Redesigning a minibinder against a Blattabacterium OmpH family protein

The target was an OmpH family outer membrane protein from Blattabacterium.

Its sequence was: MKKNTILYCLLFFLFFGIFGKGRSLHSKECNQKIVCLNSLILVEKMPEFYKAQKELDKLSKNHENTLEKLAKEFHKKAEKFQKNKNPILKKELEILQARAHAYQKNAADDLAKKQNNLLNPIYKKIENAINRVMDKDQTIIRVDDCSPGKGVLVNKGIDITEEVKKELGI

The starting binder was: MNLYQFRLQLLQFIISIEYIIVMIIDEADKRSGGKGSKKKEKEVKEIVKSMRSFMDDAMDEYERMKKQLHL

Modelled complex:
Amino acid sequence: MKKNTILYCLLFFLFFGIFGKGRSLHSKECNQKIVCLNSLILVEKMPEFYKAQKELDKLSKNHENTLEKLAKEFHKKAEKFQKNKNPILKKELEILQARAHAYQKNAADDLAKKQNNLLNPIYKKIENAINRVMDKDQTIIRVDDCSPGKGVLVNKGIDITEEVKKELGI
Amino acid sequence: MNLYQFRLQLLQFIISIEYIIVMIIDEADKRSGGKGSKKKEKEVKEIVKSMRSFMDDAMDEYERMKKQLHL
Repeated sequence: MKKNTILYCLLFFLFFGIFGKGRSLHSKECNQKIVCLNSLILVEKMPEFYKAQKELDKLSKNHENTLEKLAKEFHKKAEKFQKNKNPILKKELEILQARAHAYQKNAADDLAKKQNNLLNPIYKKIENAINRVMDKDQTIIRVDDCSPGKGVLVNKGIDITEEVKKELGI
Repeated sequence: MNLYQFRLQLLQFIISIEYIIVMIIDEADKRSGGKGSKKKEKEVKEIVKSMRSFMDDAMDEYERMKKQLHL
């Protein structure tokens, strides 16, 4: 009875050892991985991103200067209206407020459109570089943006930022 | 959300608030016959001045943050 119990335990251990190894080898597709990329490091090194920022800063400044002029004009007319409650001045204030509101909407759309036109080619260039890295390493199935404020709170995964920099030639 | 649009929106917002305050004071002056309006005009002036100062401080802080982040 004691011999049979020991033999049964030994066979049981050998059985688990064999099955464990076999299953582990055939799960290579379970080595698929999600990696991360710091997009801020990439764009910081791209000269076309710097040029795009300068163009957007200039356009933004021009629109801000126009709205600041409208704000100063409105304030001066508002002071005059407070001293002399003229119906003509009241209508001028109403028109000027409406002009400022319309200008802000048009300027915001202009900035958004310019930003998309300048930045979308840059994002596509980065996307293409990421795809080339993924083509070279088929175990990568997803790339997350791990730059600060992009929704990844803790990152202990593989970072491919340097590989993507190499693909971009930066 | 867009950083470039934020400054434009603050500028337009200040104009809209100044307009609303001026129209409220005008309606109040019409109801009171215009007699006590000097005191109310001084109060409006101080409110508008404070709001412009607040806007200038907010814009300065925003520009500082933008420069520090290189954005």

Every structure and binding outcome here was a computational prediction, and none was measured.

The first mutant was p.Leu8Val + p.Glu41Arg. Leu8, on the binder's first helix, lay against target His63, Glu64, Leu67, Ala107 and Leu111, while Glu41, on its second, touched target Gln82. In silico, the mutant was about level with its parent, the starting design. Val8 kept target His63 and Leu67 and traded the rest for Gln104, and Arg41 found no steady partner. Binder Gln5 picked up target Leu111, perhaps offsetting the shorter side chain.

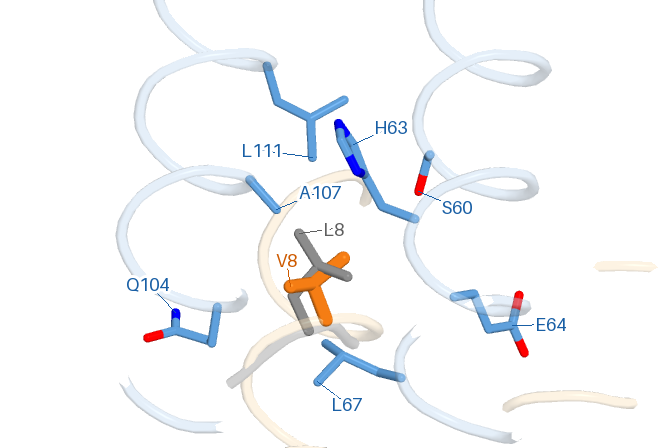
Binder p.Leu8Val near target His63, Leu67 and Leu111, with the old side chain gray, the new one orange and target residues blue. Each close-up shows one of several predicted models, with close polar atoms joined by dashes; the text goes by what most predictions agree on, which may be fewer bonds.

Next came p.Gln5Asn + p.Glu18Phe, both on the first helix. Gln5 hydrogen-bonded to the backbone of target Ala108, and Glu18 rested on target Phe74 and His75, hydrogen-bonding to the histidine. This mutant underperformed the parent by a wide margin in silico. It could not be placed reliably on the target, so its contacts were unknown. Phenylalanine cannot reproduce glutamate's hydrogen bond, but either replacement could have been responsible.

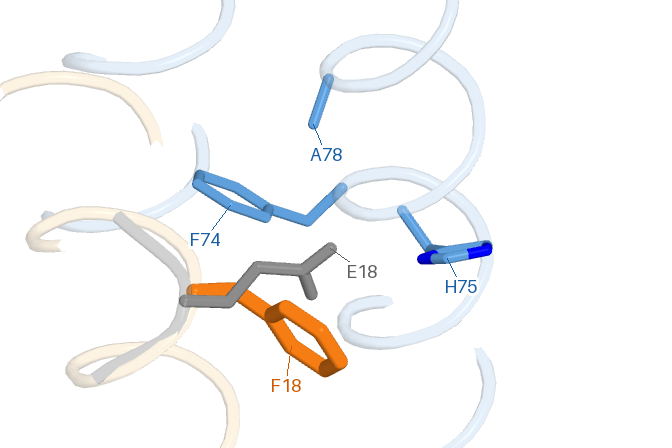
Binder p.Glu18Phe beside target Phe74, His75 and Ala78.

In p.Glu18Leu + p.Arg52Met, the same partner of target His75 changed along with second-helix Arg52, which only grazed target Ala71, Lys72 and His75. The pair heavily underperformed the parent in silico. Again no dependable complex emerged, so a lost polar contact at binder position 18 was only a possible explanation.

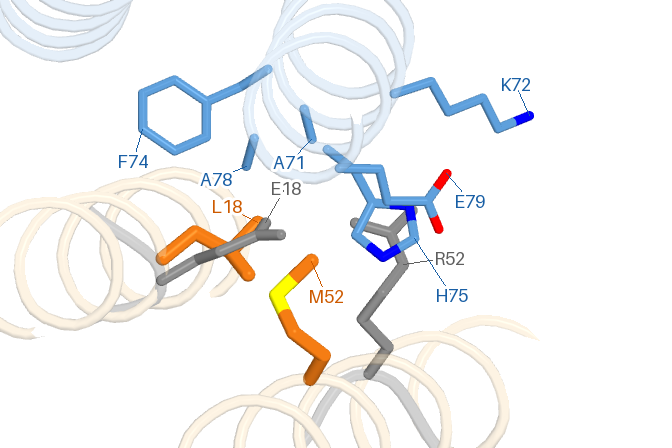
Binder p.Glu18Leu + p.Arg52Met near target Ala71, Lys72, Phe74 and His75.

With p.Arg7Glu + p.Asp26Val we turned to salt bridges from the first helix, Arg7 to target Glu64 and Asp26 to target Lys90. The mutant underperformed the parent in silico. Glu7 now put a negative charge beside target Glu64, and Val26 touched target Phe81 and Lys90 without pairing charges. Binder Asp29 also lost its salt bridge to target Lys85. Poorer charge matching was the likely cause, though neither replacement was tested alone.

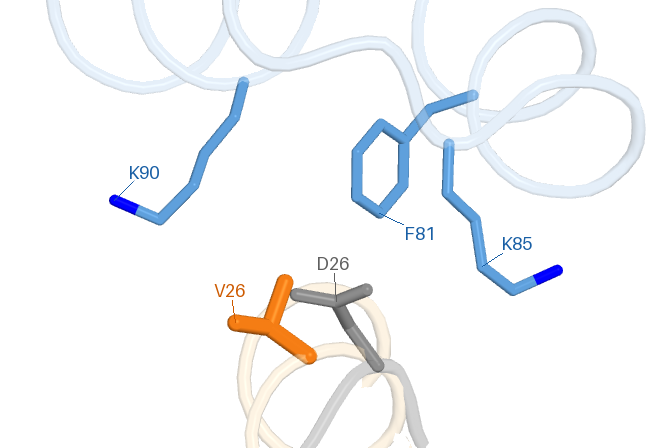
Binder p.Asp26Val with target Phe81, Lys85 and Lys90.

The mutant p.Glu18Val + p.Arg52Lys revisited the glutamate bonded to target His75 and the arginine that brushed it. In silico it underperformed the parent. Its position on the target was uncertain, leaving no contacts to interpret. Because lysine preserves the positive charge, suspicion fell more on the nonpolar Val18.

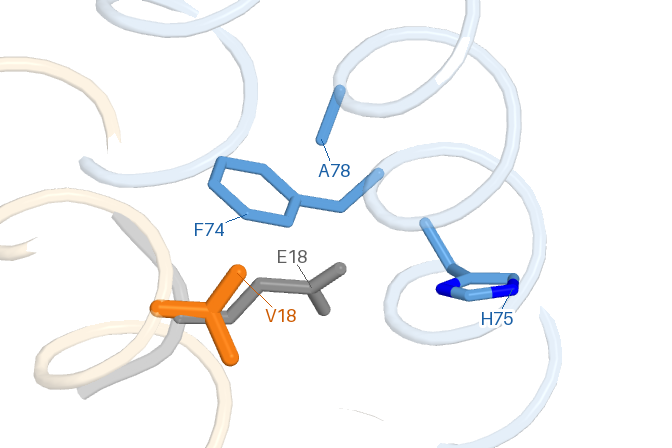
Binder p.Glu18Val beside target Phe74, His75 and Ala78.

Then came p.Ile15Val, midway along the first helix, where isoleucine nestled among target Ala71, Phe74, Gln97 and Ala100. It roughly matched the parent in silico, and the starting design stayed. Valine reached the same residues, suggesting that isoleucine's extra carbon was dispensable.

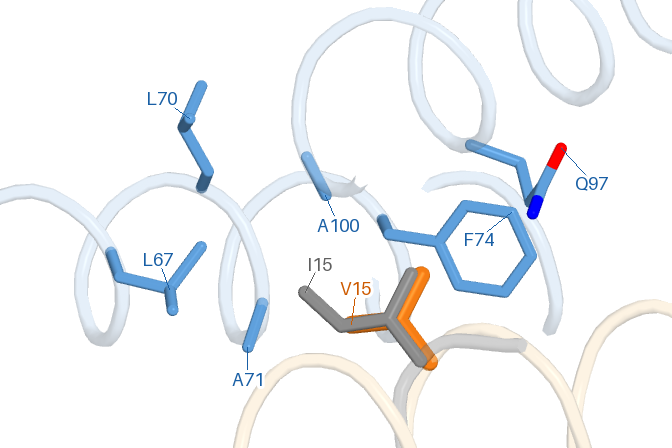
Binder p.Ile15Val among target Ala71, Phe74, Gln97 and Ala100.

In p.Leu3Lys + p.Ile15Val, that replacement beside target Phe74 was joined by one at Leu3, which began the first helix and had no consistent target contact. This mutant greatly outperformed the parent in silico and took its place. Val15 kept the same neighbors, binder Arg7 gained a hydrogen bond to target Ser60, and binder Glu18 and Val22 reached target Ala78. Since Val15 alone had been neutral, the gain pointed to Lys3, by itself or in combination. Yet Lys3 had no steady partner either, so its contacts did not explain the effect.

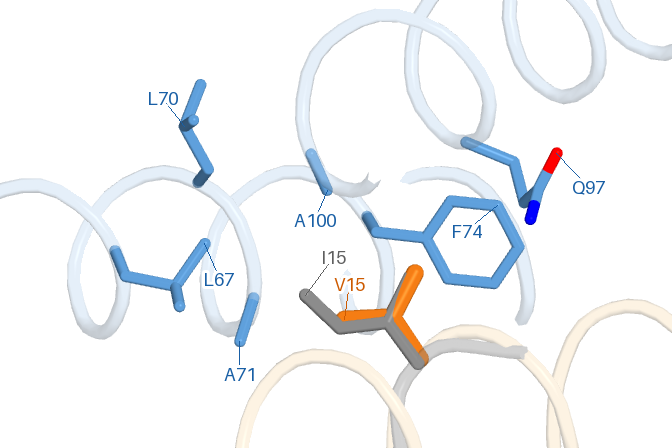
Binder p.Ile15Val with target Leu67, Ala71, Phe74 and Ala100.

On this new parent came p.Arg7Phe + p.Gln12Glu. Arg7 bonded to target Ser60 and Glu64, while first-helix Gln12 hydrogen-bonded to target His101 and touched Gln104. The result in silico was about even, so the parent remained. Phe7 lost the polar bonds but still leaned on target Glu64, and Glu12 preserved glutamine's contacts. The salt bridge thus seemed expendable, at least in this pairing.

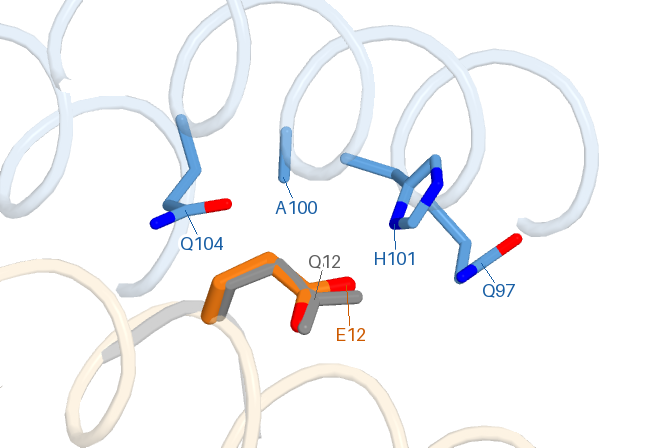
Binder p.Gln12Glu near target His101 and Gln104.

The next mutant was p.Glu18Tyr + p.Tyr62Ile. Glu18 touched target Phe74, His75 and Ala78, and second-helix Tyr62 hydrogen-bonded to target Glu68. In silico, it underperformed the parent severely. Tyr18 still lay against target Phe74 and His75 but lacked the hydrogen bond, and Ile62 made no lasting contact. Either missing bond could have mattered, and aromatic bulk apparently did not compensate.

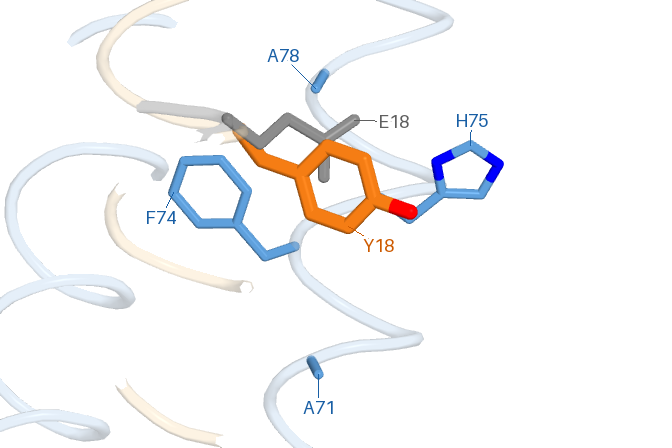
Binder p.Glu18Tyr beside target Ala71, Phe74, His75 and Ala78.

The single replacement p.Gln12Asp returned to the glutamine facing target His101 and Gln104. It performed much like the parent in silico and was not kept. Asp12 retained those neighbors and the hydrogen bond, suggesting that several side chains able to accept such a bond could serve here.

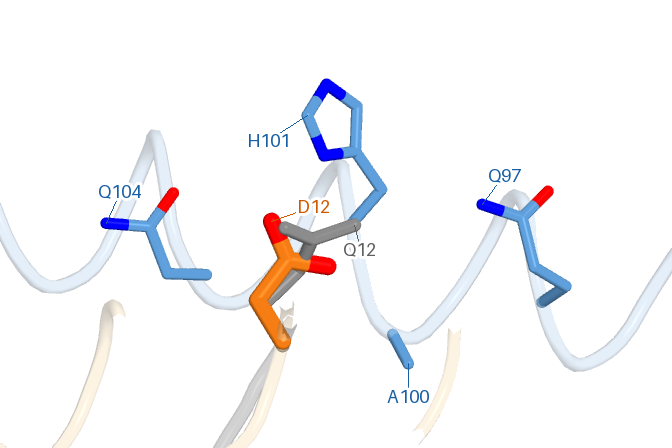
Binder p.Gln12Asp near target His101 and Gln104.

For p.Val15Ser + p.Arg52Lys, recall that Val15 sat among target Ala71, Phe74, Gln97 and Ala100. In this parent, binder Arg52 hydrogen-bonded to target Gln82. The mutant underperformed in silico. Lys52 maintained that bond, whereas Ser15 only skimmed its neighbors. Serine was probably too small and polar for this largely nonpolar patch, although its effect was not isolated.

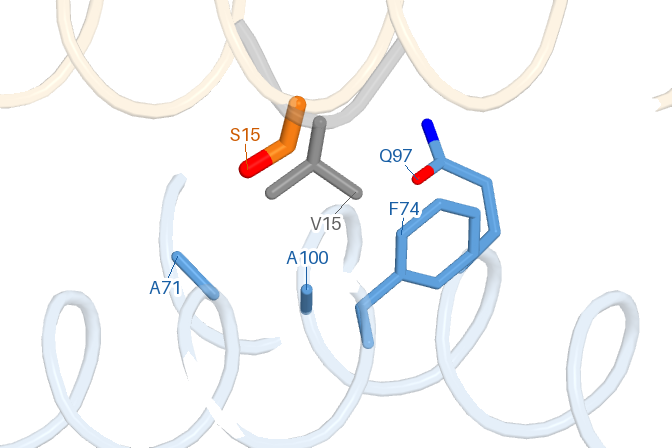
Binder p.Val15Ser among target Ala71, Phe74, Gln97 and Ala100.

In p.Asp29Asn + p.Lys66Ile, each helix carried a replacement. Asp29 formed a salt bridge with target Lys85, as Lys66 did with target Glu68. Here the mutant underperformed the parent sharply in silico. Asn29 merely touched target Lys85, Ile66 had no stable contact, and binder Gln5, Arg7 and Arg52 lost hydrogen bonds to the target. The original charge pairs may have helped to seat the whole binder.

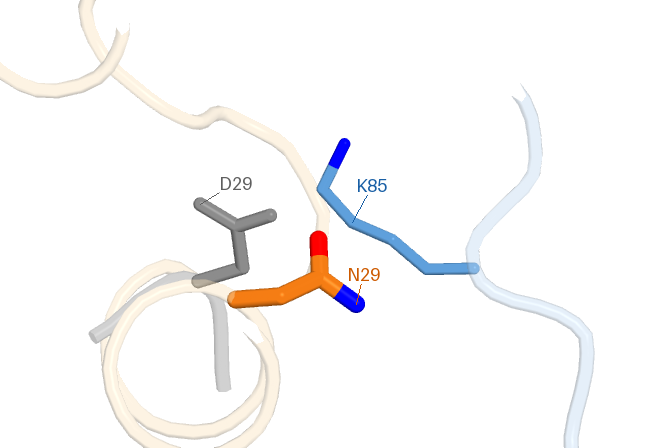
Binder p.Asp29Asn beside target Lys85.

We then came to p.Tyr19Leu, where the first-helix tyrosine pressed against target Phe74, Leu93, Glu94 and Gln97. The mutant outperformed the parent in silico and was carried forward. Leucine touched the same residues, so new partners did not account for the gain. Possibly a smaller, wholly nonpolar side chain fitted better beside target Phe74 and Leu93.

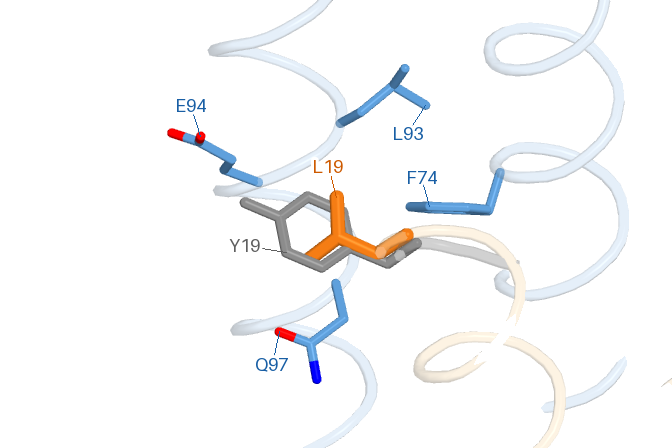
Binder p.Tyr19Leu with target Phe74, Leu93, Glu94 and Gln97.

That was followed by p.Tyr4Arg + p.Glu18Asp. Tyr4, early in the first helix, lay against target Leu56, Asp57, Ser60 and Leu111, hydrogen-bonding to the aspartate, while binder Glu18 bonded to target His75. In silico this pair outperformed the parent, and both replacements were kept. Arg4 formed a salt bridge with target Asp57, hydrogen-bonded to the side chain and backbone of target Gln53, and retained the other packing. Asp18 packed less but preserved the histidine bond, consistent with a preference for an acidic residue there. Arginine's new polar contacts plausibly helped, but the credit could not be divided.

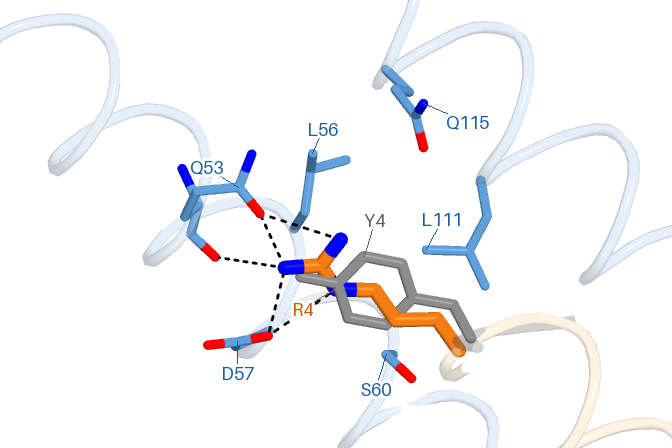
Binder p.Tyr4Arg near target Gln53, Leu56, Asp57, Ser60 and Leu111.

The mutant p.Val15Ala + p.Met55Arg changed the valine amid target Ala71, Phe74, Gln97 and Ala100, and a second-helix methionine that scarcely reached target His75. It underperformed the parent in silico. Arg55 settled against that histidine, but Ala15 had only a glancing contact with target Phe74. As with serine, an underfilled site was the likely explanation.

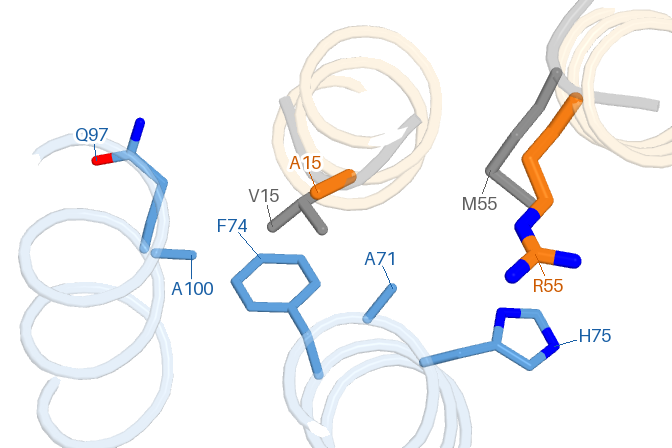
Binder p.Val15Ala + p.Met55Arg with target Ala71, Phe74, His75, Gln97 and Ala100.

In p.Leu8Lys + p.Val22Phe, both replacements were on the first helix. Leu8 lay among target His63, Glu64, Leu67, Ala107 and Leu111, and Val22 against target Ala78, Phe81 and Leu93. The mutant greatly underperformed the parent in silico. No trustworthy arrangement of the complex was found, so a buried charge at Lys8 and crowding at Phe22 remained conjectures.

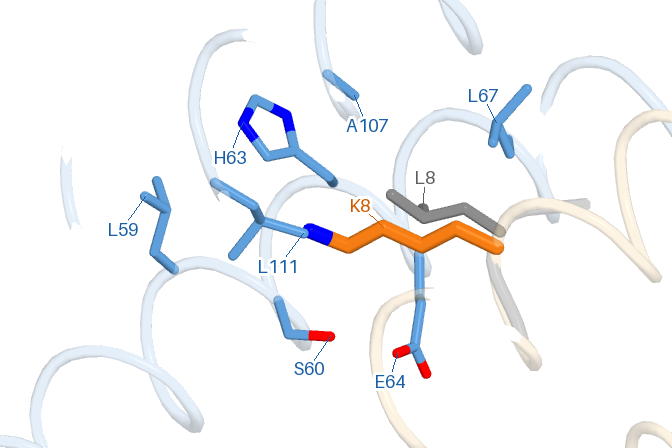
Binder p.Leu8Lys, laid onto the parent's pose, near target His63, Leu67, Ala107 and Leu111.

The best design overall carried p.Leu3Lys + p.Tyr4Arg + p.Ile15Val + p.Glu18Asp + p.Tyr19Leu. It far outperformed the starting design in silico, and its interface was predicted with confidence.

Its sequence was: MNKRQFRLQLLQFIVSIDLIIVMIIDEADKRSGGKGSKKKEKEVKEIVKSMRSFMDDAMDEYERMKKQLHL

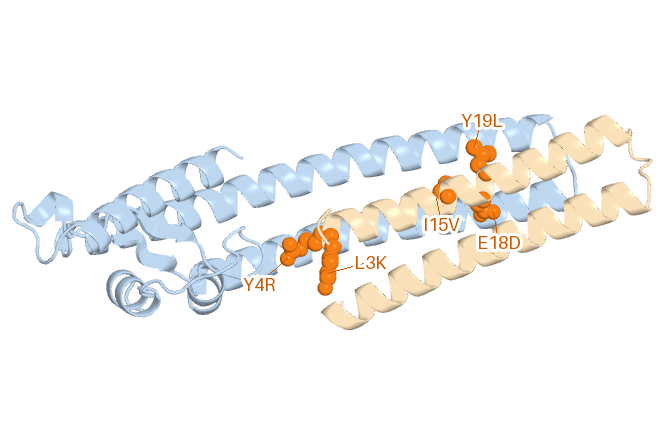
The final complex, with the target pale blue, the binder pale orange and side chains that differ from the start as orange spheres.

So what did this target want? The predictions favored a binder whose first helix presented a stripe of medium-sized nonpolar side chains: Leu8 and Leu11 against target Leu67, valine or isoleucine at 15 and leucine at 19 against target Phe74, and Val22 against target Phe81. Around that stripe, they favored matched polar partners: Arg4 for target Asp57 and Gln53, an acidic residue at 18 for target His75, aspartates at 26 and 29 near target Lys90 and Lys85, and second-helix Tyr62 and Lys66 for target Glu68. Binder position 12 accepted glutamine, glutamate or aspartate, and Lys3 was favored for unexplained reasons.

The predictions disfavored binders with nonpolar or aromatic residues at 18, alanine or serine at 15, lysine at 8 together with phenylalanine at 22, an acid at 7 facing target Glu64, or the loss of the charges at 29 and 66. Those warnings all came from paired replacements, so each applied more firmly to the pair than to either residue alone.